# A Nanobody Facing a Greasy, Positively Charged Patch

How does a small antibody domain hold on to a surface that is mostly oily and aromatic, but also carries positive charge? Greasy side chains want close-fitting, nonpolar partners. Lysine and arginine bring long, charged arms that tolerate some neighbours and repel others. A binder here has to satisfy both, using short loops and part of its framework.

The target is the C-deglycosylation enzyme beta subunit from Hyphomicrobiales, possibly one domain of it. The binder is a nanobody, a single antibody domain with three variable loops, CDR1 to CDR3. Structures and outcomes alike are computed: each result is a predicted change in binding, and nobody has measured it.

Target sequence: MMFDKVIDEGTLRALPSGFSVGVRLPWYRALPLSTISVNSLRIDGQDVAPERVRFMVNDKAYSLPELADLFEEMWFTTDTATLEVADWGLTAGSEHEITAEIEIRPPYIKGLRRVGRVTKTMRVH

Starting nanobody: DVQLVESGGGLVQPGGSLRLSCAASESILKNEISAWYRQGPGEQRELVAVIVPGDMTFYADSVKGRFTISRDNAKNMVYLLMSNLRPEDTAVYYCNRGTGKPWGQGTQVTVSS

The two are predicted to dock like this:
């Protein structure tokens, strides 16, 4: 099912100042970023503080609170967005359990709040 | 301005089943969203079930596993099959294209205790 594929396989990467992981839109068509929330990101059972997370799509980086104001910026179903986490080092080659929860609120379906939550074990590239 | 008309409500015992119908005036359901909402006594209207293009379905937690939304594009019909009904499912049920307006007359489902 498309909703079981929130975390993009093989996308866990070590960065100089943290790590990143790829996520996919858990919906059948593109949505404005204002209708998206990253409810949580966990690594090895530990919550990542939201202020450490950047949402990157369309060659732009946003803080999580900024998403709510992005009525015109679209996330397409063919695009992997990147969650970049600051100040959380990972060792190259190590394995980690990543849990991501993405909420969508398609504006054309009144009252729909859909949560895609996935846990994947991935090796750092 | 396609009209959607609800029918199939009635009085049922707890644990019983009903199938609600939503008739469309035109052949539009294949590539459209269809949704069922309900409003119980003294409650706000809530989303119950949705079917989107590609026949993917979504359900409120309170009905998941008990209700099934489906459609028959040849008959321009959307259905809500309700199983294992509970008194809490008592409500007026409405169908629409997911916009939540305009509301039709709805169809009353009453689950007797």
């Amino acid at each position: 099912m498309m909703f079981d594929k929130v975390i993009d396989e093989g996308t866990l990467r070590a960065l100089p100042s943290g790590f990143s992981v790829g996520v996919r839109l858990p919906w059948y068509r593109a949505l404005p970023l204002s209708t998206i929330s990253v409810n949580s990101l966990r690594i090895d059972g530990q919550d990542v503080a939201p202020e450490r997370v950047r949402f990157m799509v369309n060659d732009k980086a946003y803080s999580l609170p900024e998403l709510a104001d992005l009525f015109e910026e679209m996330w397409f179903t063919t695009d992997t967005a990147t969650l970049e986490v600051a100040d959380w080092g990972l060792t190259a080659g190590s394995e980690h359990e990543i849990t991501a929860e993405i909420e969508i609120r398609p504006p054309y379906i009144k009252g729909l709040r859909r949560v895609g939550r996935v846990t994947k074990t991935m090796r750092v590239h | 301005d396609v009209q959607l008309v609800e029918s199939g409500g009635g009085l049922v015992q707890p644990g019983g089943s009903l199938r609600l119908s939503c008739a469309a005036s035109e052949s539009i359901l294949k590539n459209e969203i269809s949704a069922w909402y309900r409003q119980g006594p003294g409650e706000q209207r809530e989303l119950v079930a949705v079917i989107v293009p590609g026949d993917m379905t979504f359900y409120a937690d309170s009905v998941k596993g008990r209700f099934t939304i489906s459609r028959d594009n040849a008959k321009n019909m959307v259905y809500l099959l309700m199983s294992n009904l509970r008194p809490e499912d008592t409500a007026v049920y409405y169908c629409n294209r997911g916009t939540g307006k305009p509301w039709g007359q709805g169809t009353q489902v009453t689950v007797s205790s």

Residues are numbered sequentially along each chain as shown. The target's site is built from loop residues M1, F3, W27, Y28, Y108, I109, K110, G111 and L112, plus R114 on a strand.

In the starting model, the binder's I33 (CDR1) rests on target Y108 and I109, and V50 (CDR2) also meets I109. Further along CDR2, V52 covers W27 and Y28, P53 sits on Y28, M56 meets M2, and F58 lies against W27 and R114. In the framework, L47 contacts L112, while the side chain of Y37 hydrogen-bonds to the backbone of K110 and lies along that residue. In CDR3, G98 pairs with K110, backbone to backbone. This design is our first parent.

## Trial 1: V50I + T99I

We begin with two swaps, one in CDR2 and one in CDR3. The binder's V50 sits against target I109, and T99 makes only slight contact with Y108 and K110. Both become isoleucine.

Predicted affinity falls, and the parent stays. The model gives no trustworthy placement for either new side chain, so there are no new contacts to read. Added bulk in a close-fitting region may be the trouble, but the pair cannot tell us which position objects.

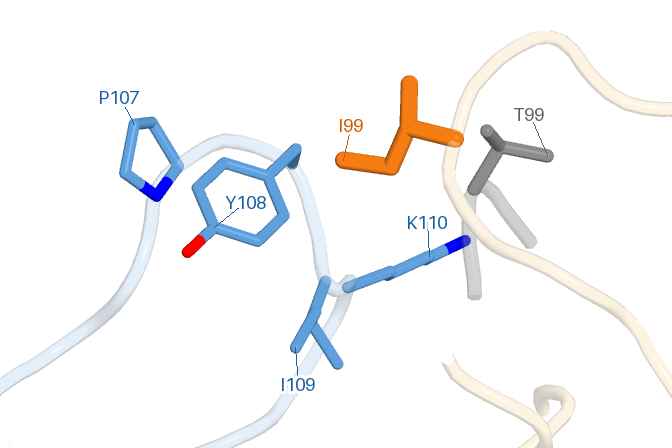
Close-up of T99I, old side chain in gray and new one in orange, with target residues P107, Y108, I109 and K110 in blue. Each close-up shows one of several predicted models, with close polar atoms joined by dashes; a bond that most other predictions lack is treated as absent in the text.

## Trial 2: T99Y

Now CDR3 alone. T99, with its light touch on target Y108 and K110, becomes tyrosine, which is much larger and aromatic.

The predicted effect is negative, and the parent is unchanged. Again the new side chain has no reliable modelled position. Since this is a single swap, the loss belongs to tyrosine at 99, and its size is the likely reason.

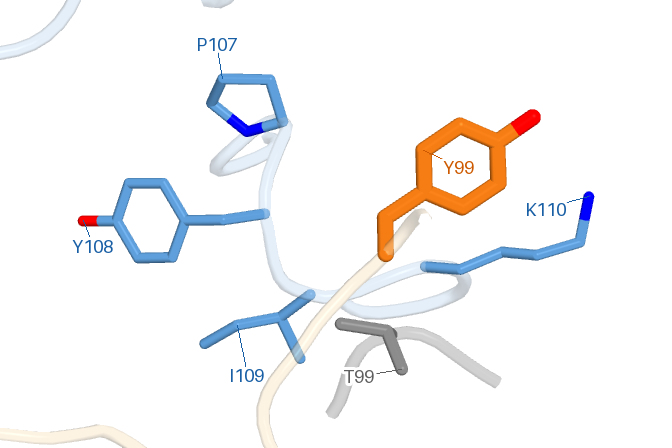
Close-up of T99Y with target residues P107, Y108, I109 and K110.

## Trial 3: V52I + F58M

Two CDR2 swaps come next. The binder's V52 covers target W27 and Y28, and F58 lies against W27 and R114. Valine becomes isoleucine, and phenylalanine becomes methionine.

The modelled interface improves, and this double variant becomes the parent. I52 keeps W27 and Y28 and adds F3. M58 keeps W27 and R114 and adds L112. Longer or more flexible nonpolar side chains probably cover more of this oily surface, though the two swaps share the credit.

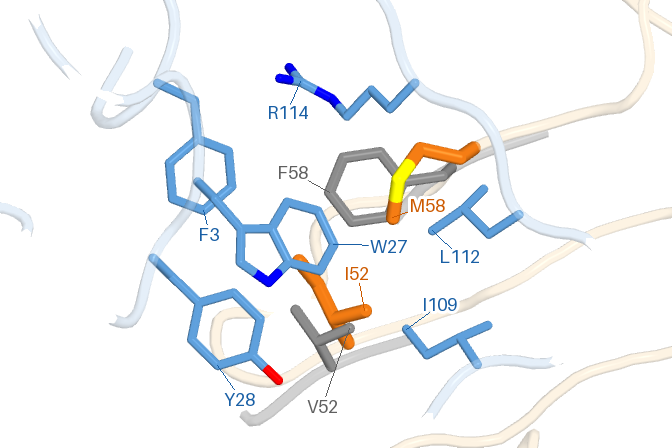
Close-up of V52I and F58M with target residues F3, W27, Y28, I109, L112 and R114.

## Trial 4: G98Y + T99I

Back to CDR3, at two neighbouring positions. G98 has no side chain, and its backbone hydrogen-bonds with the backbone of target K110. T99 still makes only its slight contacts. They become tyrosine and isoleucine.

The modelled interaction gets much weaker, so the parent holds. Neither new residue is placed with confidence. A large side chain where the backbone comes so close to the target may be hard to fit, but two swaps changed at once.

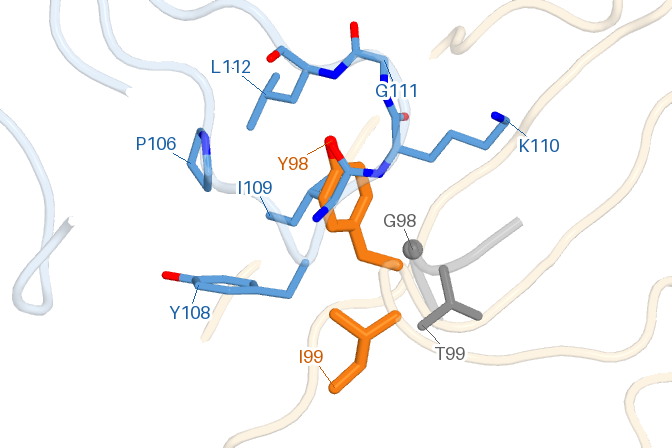
Close-up of G98Y and T99I, the variant laid onto the earlier design's pose, with target residues P106, Y108, I109, K110, G111 and L112.

## Trial 5: P53R + G98S

This trial joins CDR2 to CDR3. The binder's P53 sits on the ring of target Y28, and G98 keeps its backbone pairing with K110. Proline becomes arginine, and glycine becomes serine.

By the score, the variant is far inferior, and the parent remains. The model offers no dependable pose for either residue. Arginine trades a compact nonpolar contact for a long charged chain, which may suit this spot poorly, but the serine could be equally to blame.

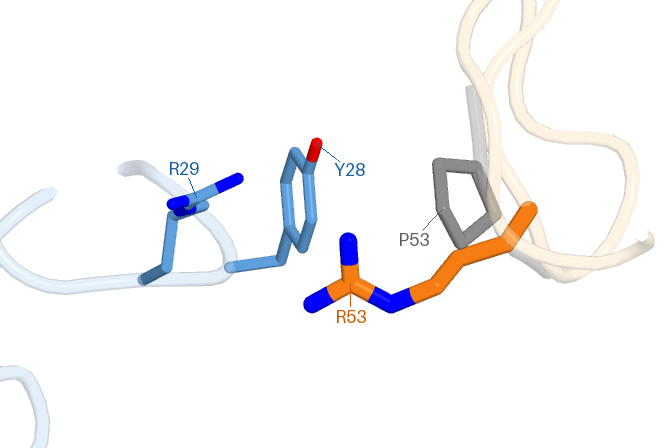
Close-up of P53R, the variant laid onto the earlier design's pose, with target residues Y28 and R29.

## Trial 6: G98R

Here G98 changes alone. The residue whose backbone pairs with target K110 becomes arginine, long and positively charged.

Predicted affinity falls sharply, and the parent stays in place. The arginine has no confident placement. This time the loss can be pinned to position 98. Bulk is one likely cause, and a positive charge brought near K110 is another.

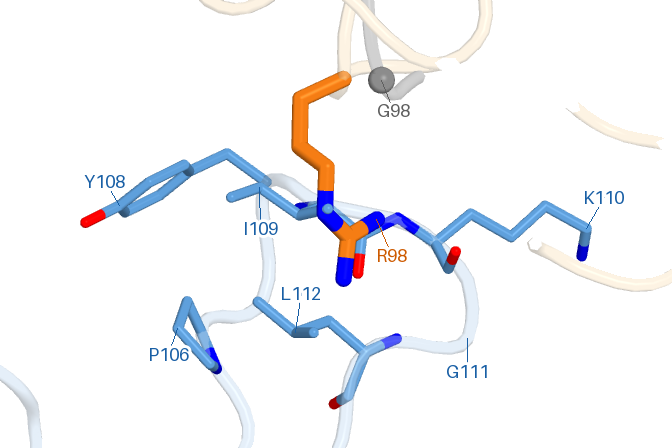
Close-up of G98R, the variant laid onto the earlier design's pose, with target residues P106, Y108, I109, K110, G111 and L112.

## Trial 7: G98L

Same position, different chemistry: G98 becomes leucine, which is bulky but uncharged and greasy.

The modelled interface deteriorates, though less drastically than with arginine, and the parent is kept. Leucine does find a partner, resting against target Y108, but the backbone hydrogen bond with K110 is gone. The new greasy contact apparently does not repay that loss.

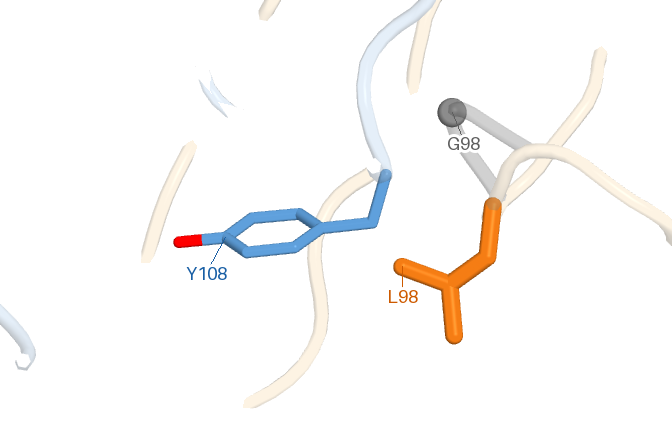
Close-up of G98L, the old binder laid onto the new pose, with target residue Y108.

## Trial 8: E32D + S34F + M56F

Three swaps now. In CDR1, E32 and S34 have no lasting contact with the target; they become aspartate and phenylalanine. In CDR2, the parent's M56 lies against target M1 and F3, and it becomes phenylalanine.

The predicted effect is positive, and all three swaps enter the new parent. F56 meets the same M1 and F3, while D32 and F34 still touch nothing steadily. An aromatic ring suits that greasy pair, which may help, but the contacts do not show how the gain divides among the three.

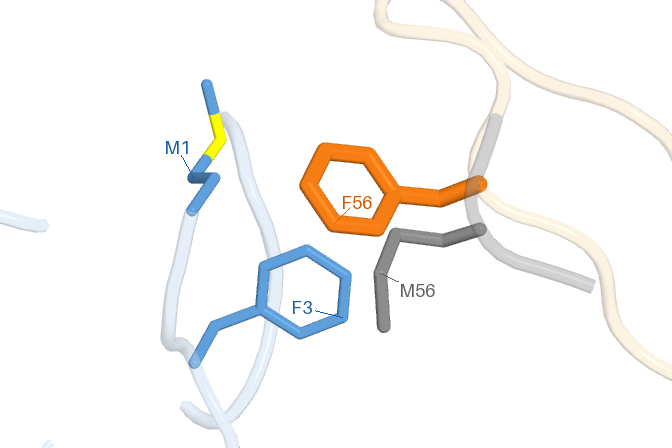
Close-up of M56F with target residues M1 and F3.

## Trial 9: T99G

We return to T99 and its slight contacts with target Y108 and K110. The swap to glycine removes the side chain altogether.

Predicted affinity hardly moves, and the parent keeps its threonine. G99 retains only a faint contact with K110. The threonine side chain, it seems, contributes little here.

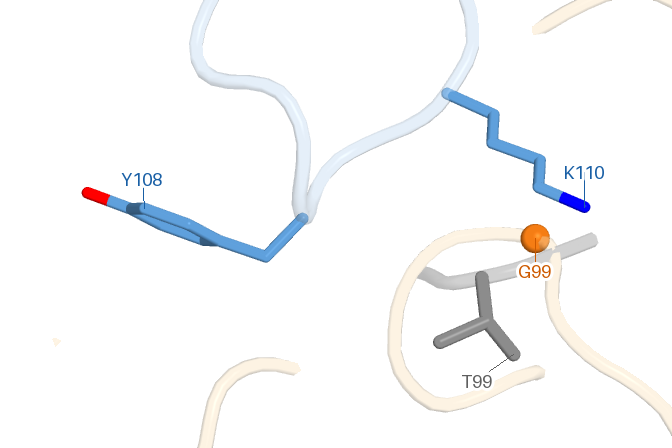
Close-up of T99G with target residues Y108 and K110.

## Trial 10: F56E + T99D + G100E

Three swaps bring in acidic side chains. The binder's F56 lies on target M1 and F3, T99 makes its slight contacts, and G100 lightly meets K110. They become glutamate, aspartate and glutamate.

The modelled interaction weakens greatly, and the parent stands. E56 does form a salt bridge with target R114, and L47 gains I109. But D99 makes only faint contact with Y108, E100 has no lasting contact, Y37 no longer lies along K110, and G98 loses its backbone bond. One salt bridge probably cannot pay for all that, whichever swap costs most.

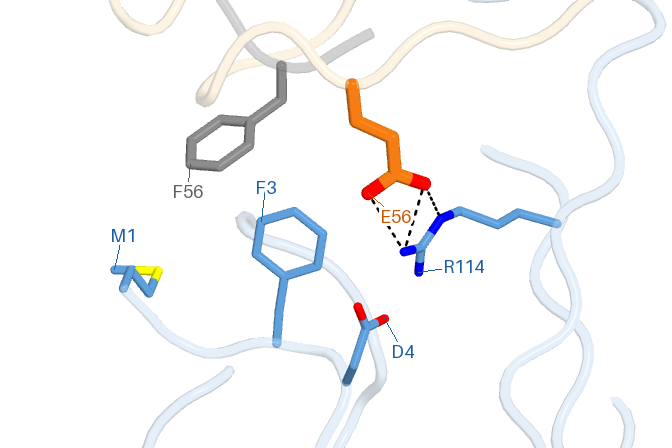
Close-up of F56E with target residues M1, F3, D4 and R114.

## Trial 11: P53S + G100A

The binder's P53, resting on target Y28, becomes serine. G100, with its light contact to K110, becomes alanine.

The variant is far inferior by the score, and the parent carries on. Neither new residue keeps a lasting contact. T99 gains a backbone hydrogen bond with Y108, while G98 loses its own with K110. Small, polar serine is a plausible poor substitute for proline against an aromatic ring, but the alanine changed too.

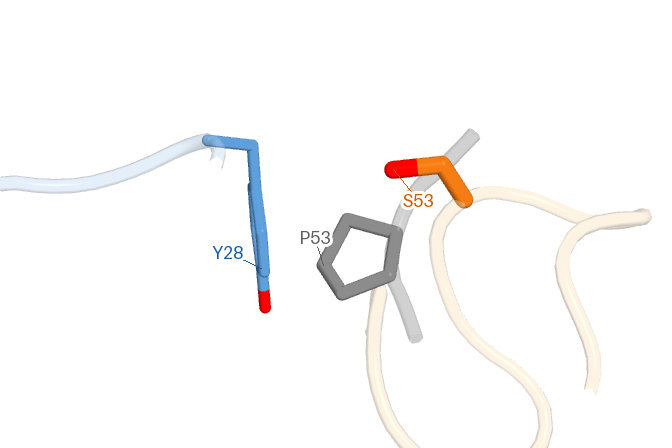
Close-up of P53S with target residue Y28.

## Trial 12: G100R

Now G100 alone. The glycine that lightly meets target K110 becomes arginine.

Predicted affinity drops steeply, and the parent is retained. The model cannot settle the arginine's position. As a lone swap, it shows that arginine is costly at 100; its size, and its positive charge near K110, are the likely reasons.

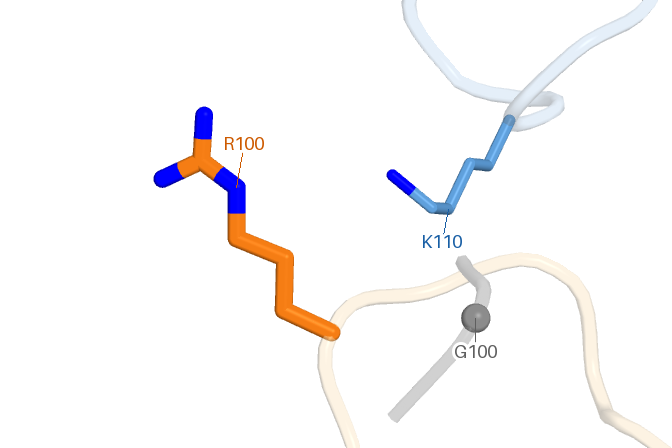
Close-up of G100R, the variant laid onto the earlier design's pose, with target residue K110.

## Trial 13: F56L + G98D + G100A

One CDR2 swap joins two in CDR3. F56 covers target M1 and F3, G98 holds its backbone bond with K110, and G100 touches K110 lightly. They become leucine, aspartate and alanine.

The modelled interface deteriorates badly, and the parent survives. L56 still finds greasy partners, M2 and F3. D98 and A100 find no stable ones, the K110 backbone bond disappears, and V50 comes away from I109. The lost pairing at 98 is a reasonable suspect, not a proven one.

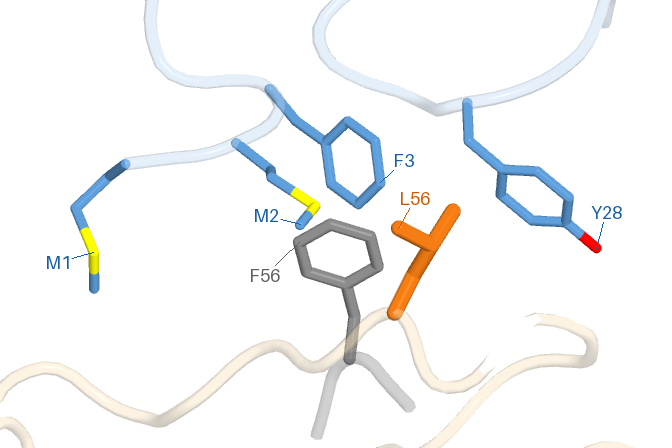
Close-up of F56L with target residues M1, M2, F3 and Y28.

## Trial 14: K101E

This single swap is in CDR3. The binder's K101 has no lasting contact with the target. It becomes glutamate, so a positive charge turns negative.

The predicted effect is positive, and E101 joins the parent. The new side chain touches nothing steadily either, but the binder's W103 now lies against target K110. The direct contacts do not explain the gain. A negative charge may simply sit better near a site that contains K110 and R114.

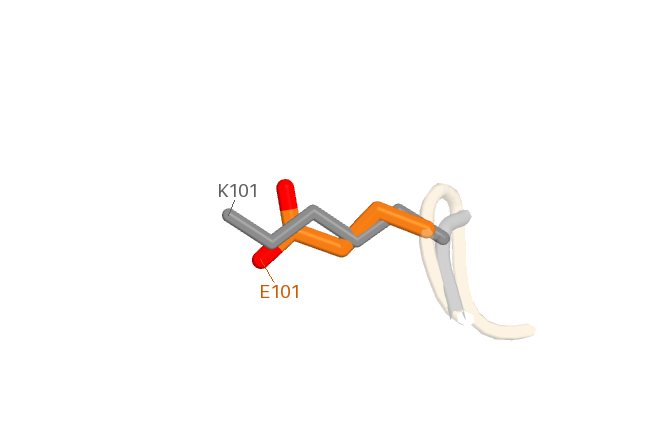
Close-up of K101E, with no target residue close enough to be drawn.

## Trial 15: I33N + F56W

The binder's I33, in CDR1, rests on target Y108 and I109, and F56 covers M1 and F3. They become asparagine and tryptophan.

The modelled interaction is much weaker, and the parent holds its place. The whole pose shifts. N33 hydrogen-bonds to Y28 and keeps I109 but gives up Y108. W56 meets M1 and M2 instead of M1 and F3, and W103 loses K110. Polar asparagine may be a poor match for a greasy spot, though the larger tryptophan could also drive the shift.

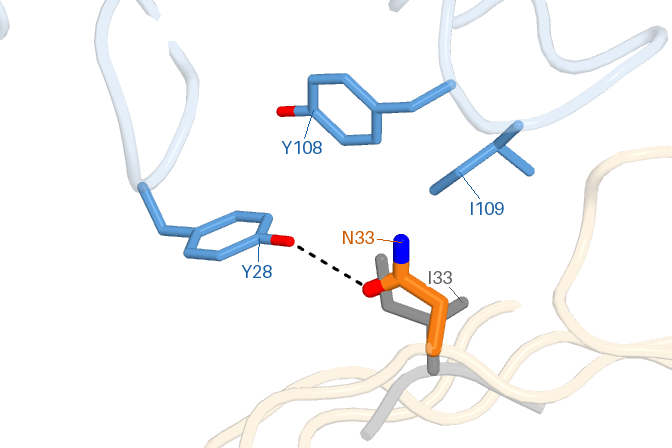
Close-up of I33N with target residues Y28, Y108 and I109.

## Trial 16: I52L + F56E

Two CDR2 swaps again. I52 covers target W27 and Y28, and F56 lies on M1 and F3. They become leucine and glutamate.

Predicted affinity falls heavily, and the parent is untouched. L52 keeps both aromatic partners, and M58 gains contact with R114. E56 retains F3 but loses M1, and this time it forms no salt bridge. A charged group in a greasy spot is the likelier problem, though the trial does not isolate it.

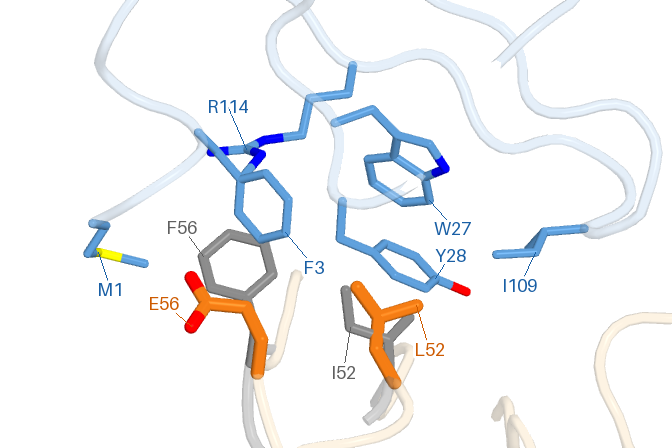
Close-up of I52L and F56E with target residues M1, F3, W27, Y28, I109 and R114.

## Trial 17: I52A + P53V + T99I

Three swaps: I52 covers target W27 and Y28, P53 sits on Y28, and T99 makes its slight contacts with Y108 and K110. They become alanine, valine and isoleucine.

The variant is far inferior by the score, and the parent stays. None of the new side chains has a trustworthy placement. Alanine offers less surface to the two aromatic rings, which may matter, but the three effects cannot be separated.

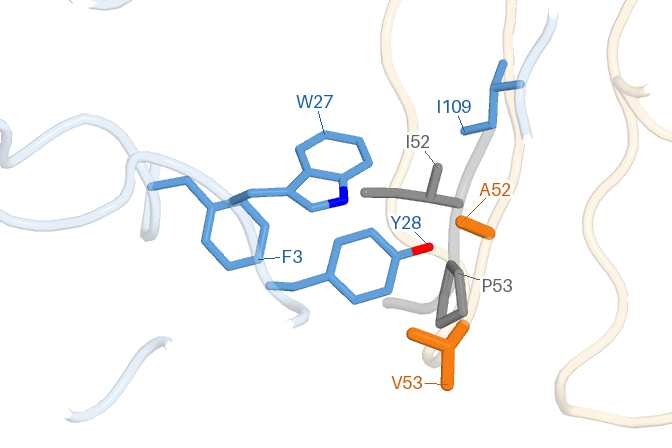
Close-up of I52A and P53V with target residues F3, W27, Y28 and I109.

## The design that remains

The overall best is the parent from trial 14. It differs from the start by E32D, S34F, V52I, M56F, F58M and K101E, and its predicted gain over the start is large.

Final nanobody: DVQLVESGGGLVQPGGSLRLSCAASESILKNDIFAWYRQGPGEQRELVAVIIPGDFTMYADSVKGRFTISRDNAKNMVYLLMSNLRPEDTAVYYCNRGTGEPWGQGTQVTVSS

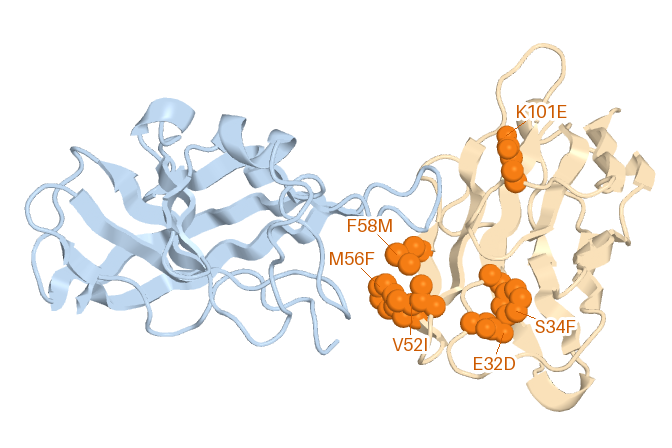
The whole final complex, target in pale blue and binder in pale orange, with the side chains that differ from the start as orange spheres.

## What this target wants from a binder

The predictions favor a nonpolar CDR2 against the target's greasy patch. Position 52 calls for a side chain that covers W27 and Y28; isoleucine is the best seen, though always tested with partners. Position 53 favors proline on Y28, since every variant that replaces it does far worse, again in company. Position 56 favors phenylalanine on M1 and F3. Glutamate there appears only in failing combinations, even when it reaches R114. Methionine at 58 spans W27 and L112 in the final model, and arrived with I52 in a predicted improvement.

Around K110, the advice is to keep CDR3 slim. Glycine at 98 is the firmest lesson: arginine and leucine each hurt on their own, and no replacement tried there helps. Glycine at 100 also looks worth keeping, with arginine clearly costly alone. Position 99 tolerates glycine but not tyrosine, so small residues are the safer choice. I33, Y37, L47 and V50 complete the modelled contact surface, and the few swaps tried at 33 and 50 give no reason to change them.

Finally, mind the charge. Arginine fares badly wherever it is tried, while glutamate at 101, out of direct contact, is predicted to help. Negative charge is no cure-all, though: placed at 56, 99 and 100 together, it comes with a large predicted loss. What the predictions favor is greasy contact first, a close backbone pairing with K110, and negative charge only where it displaces neither.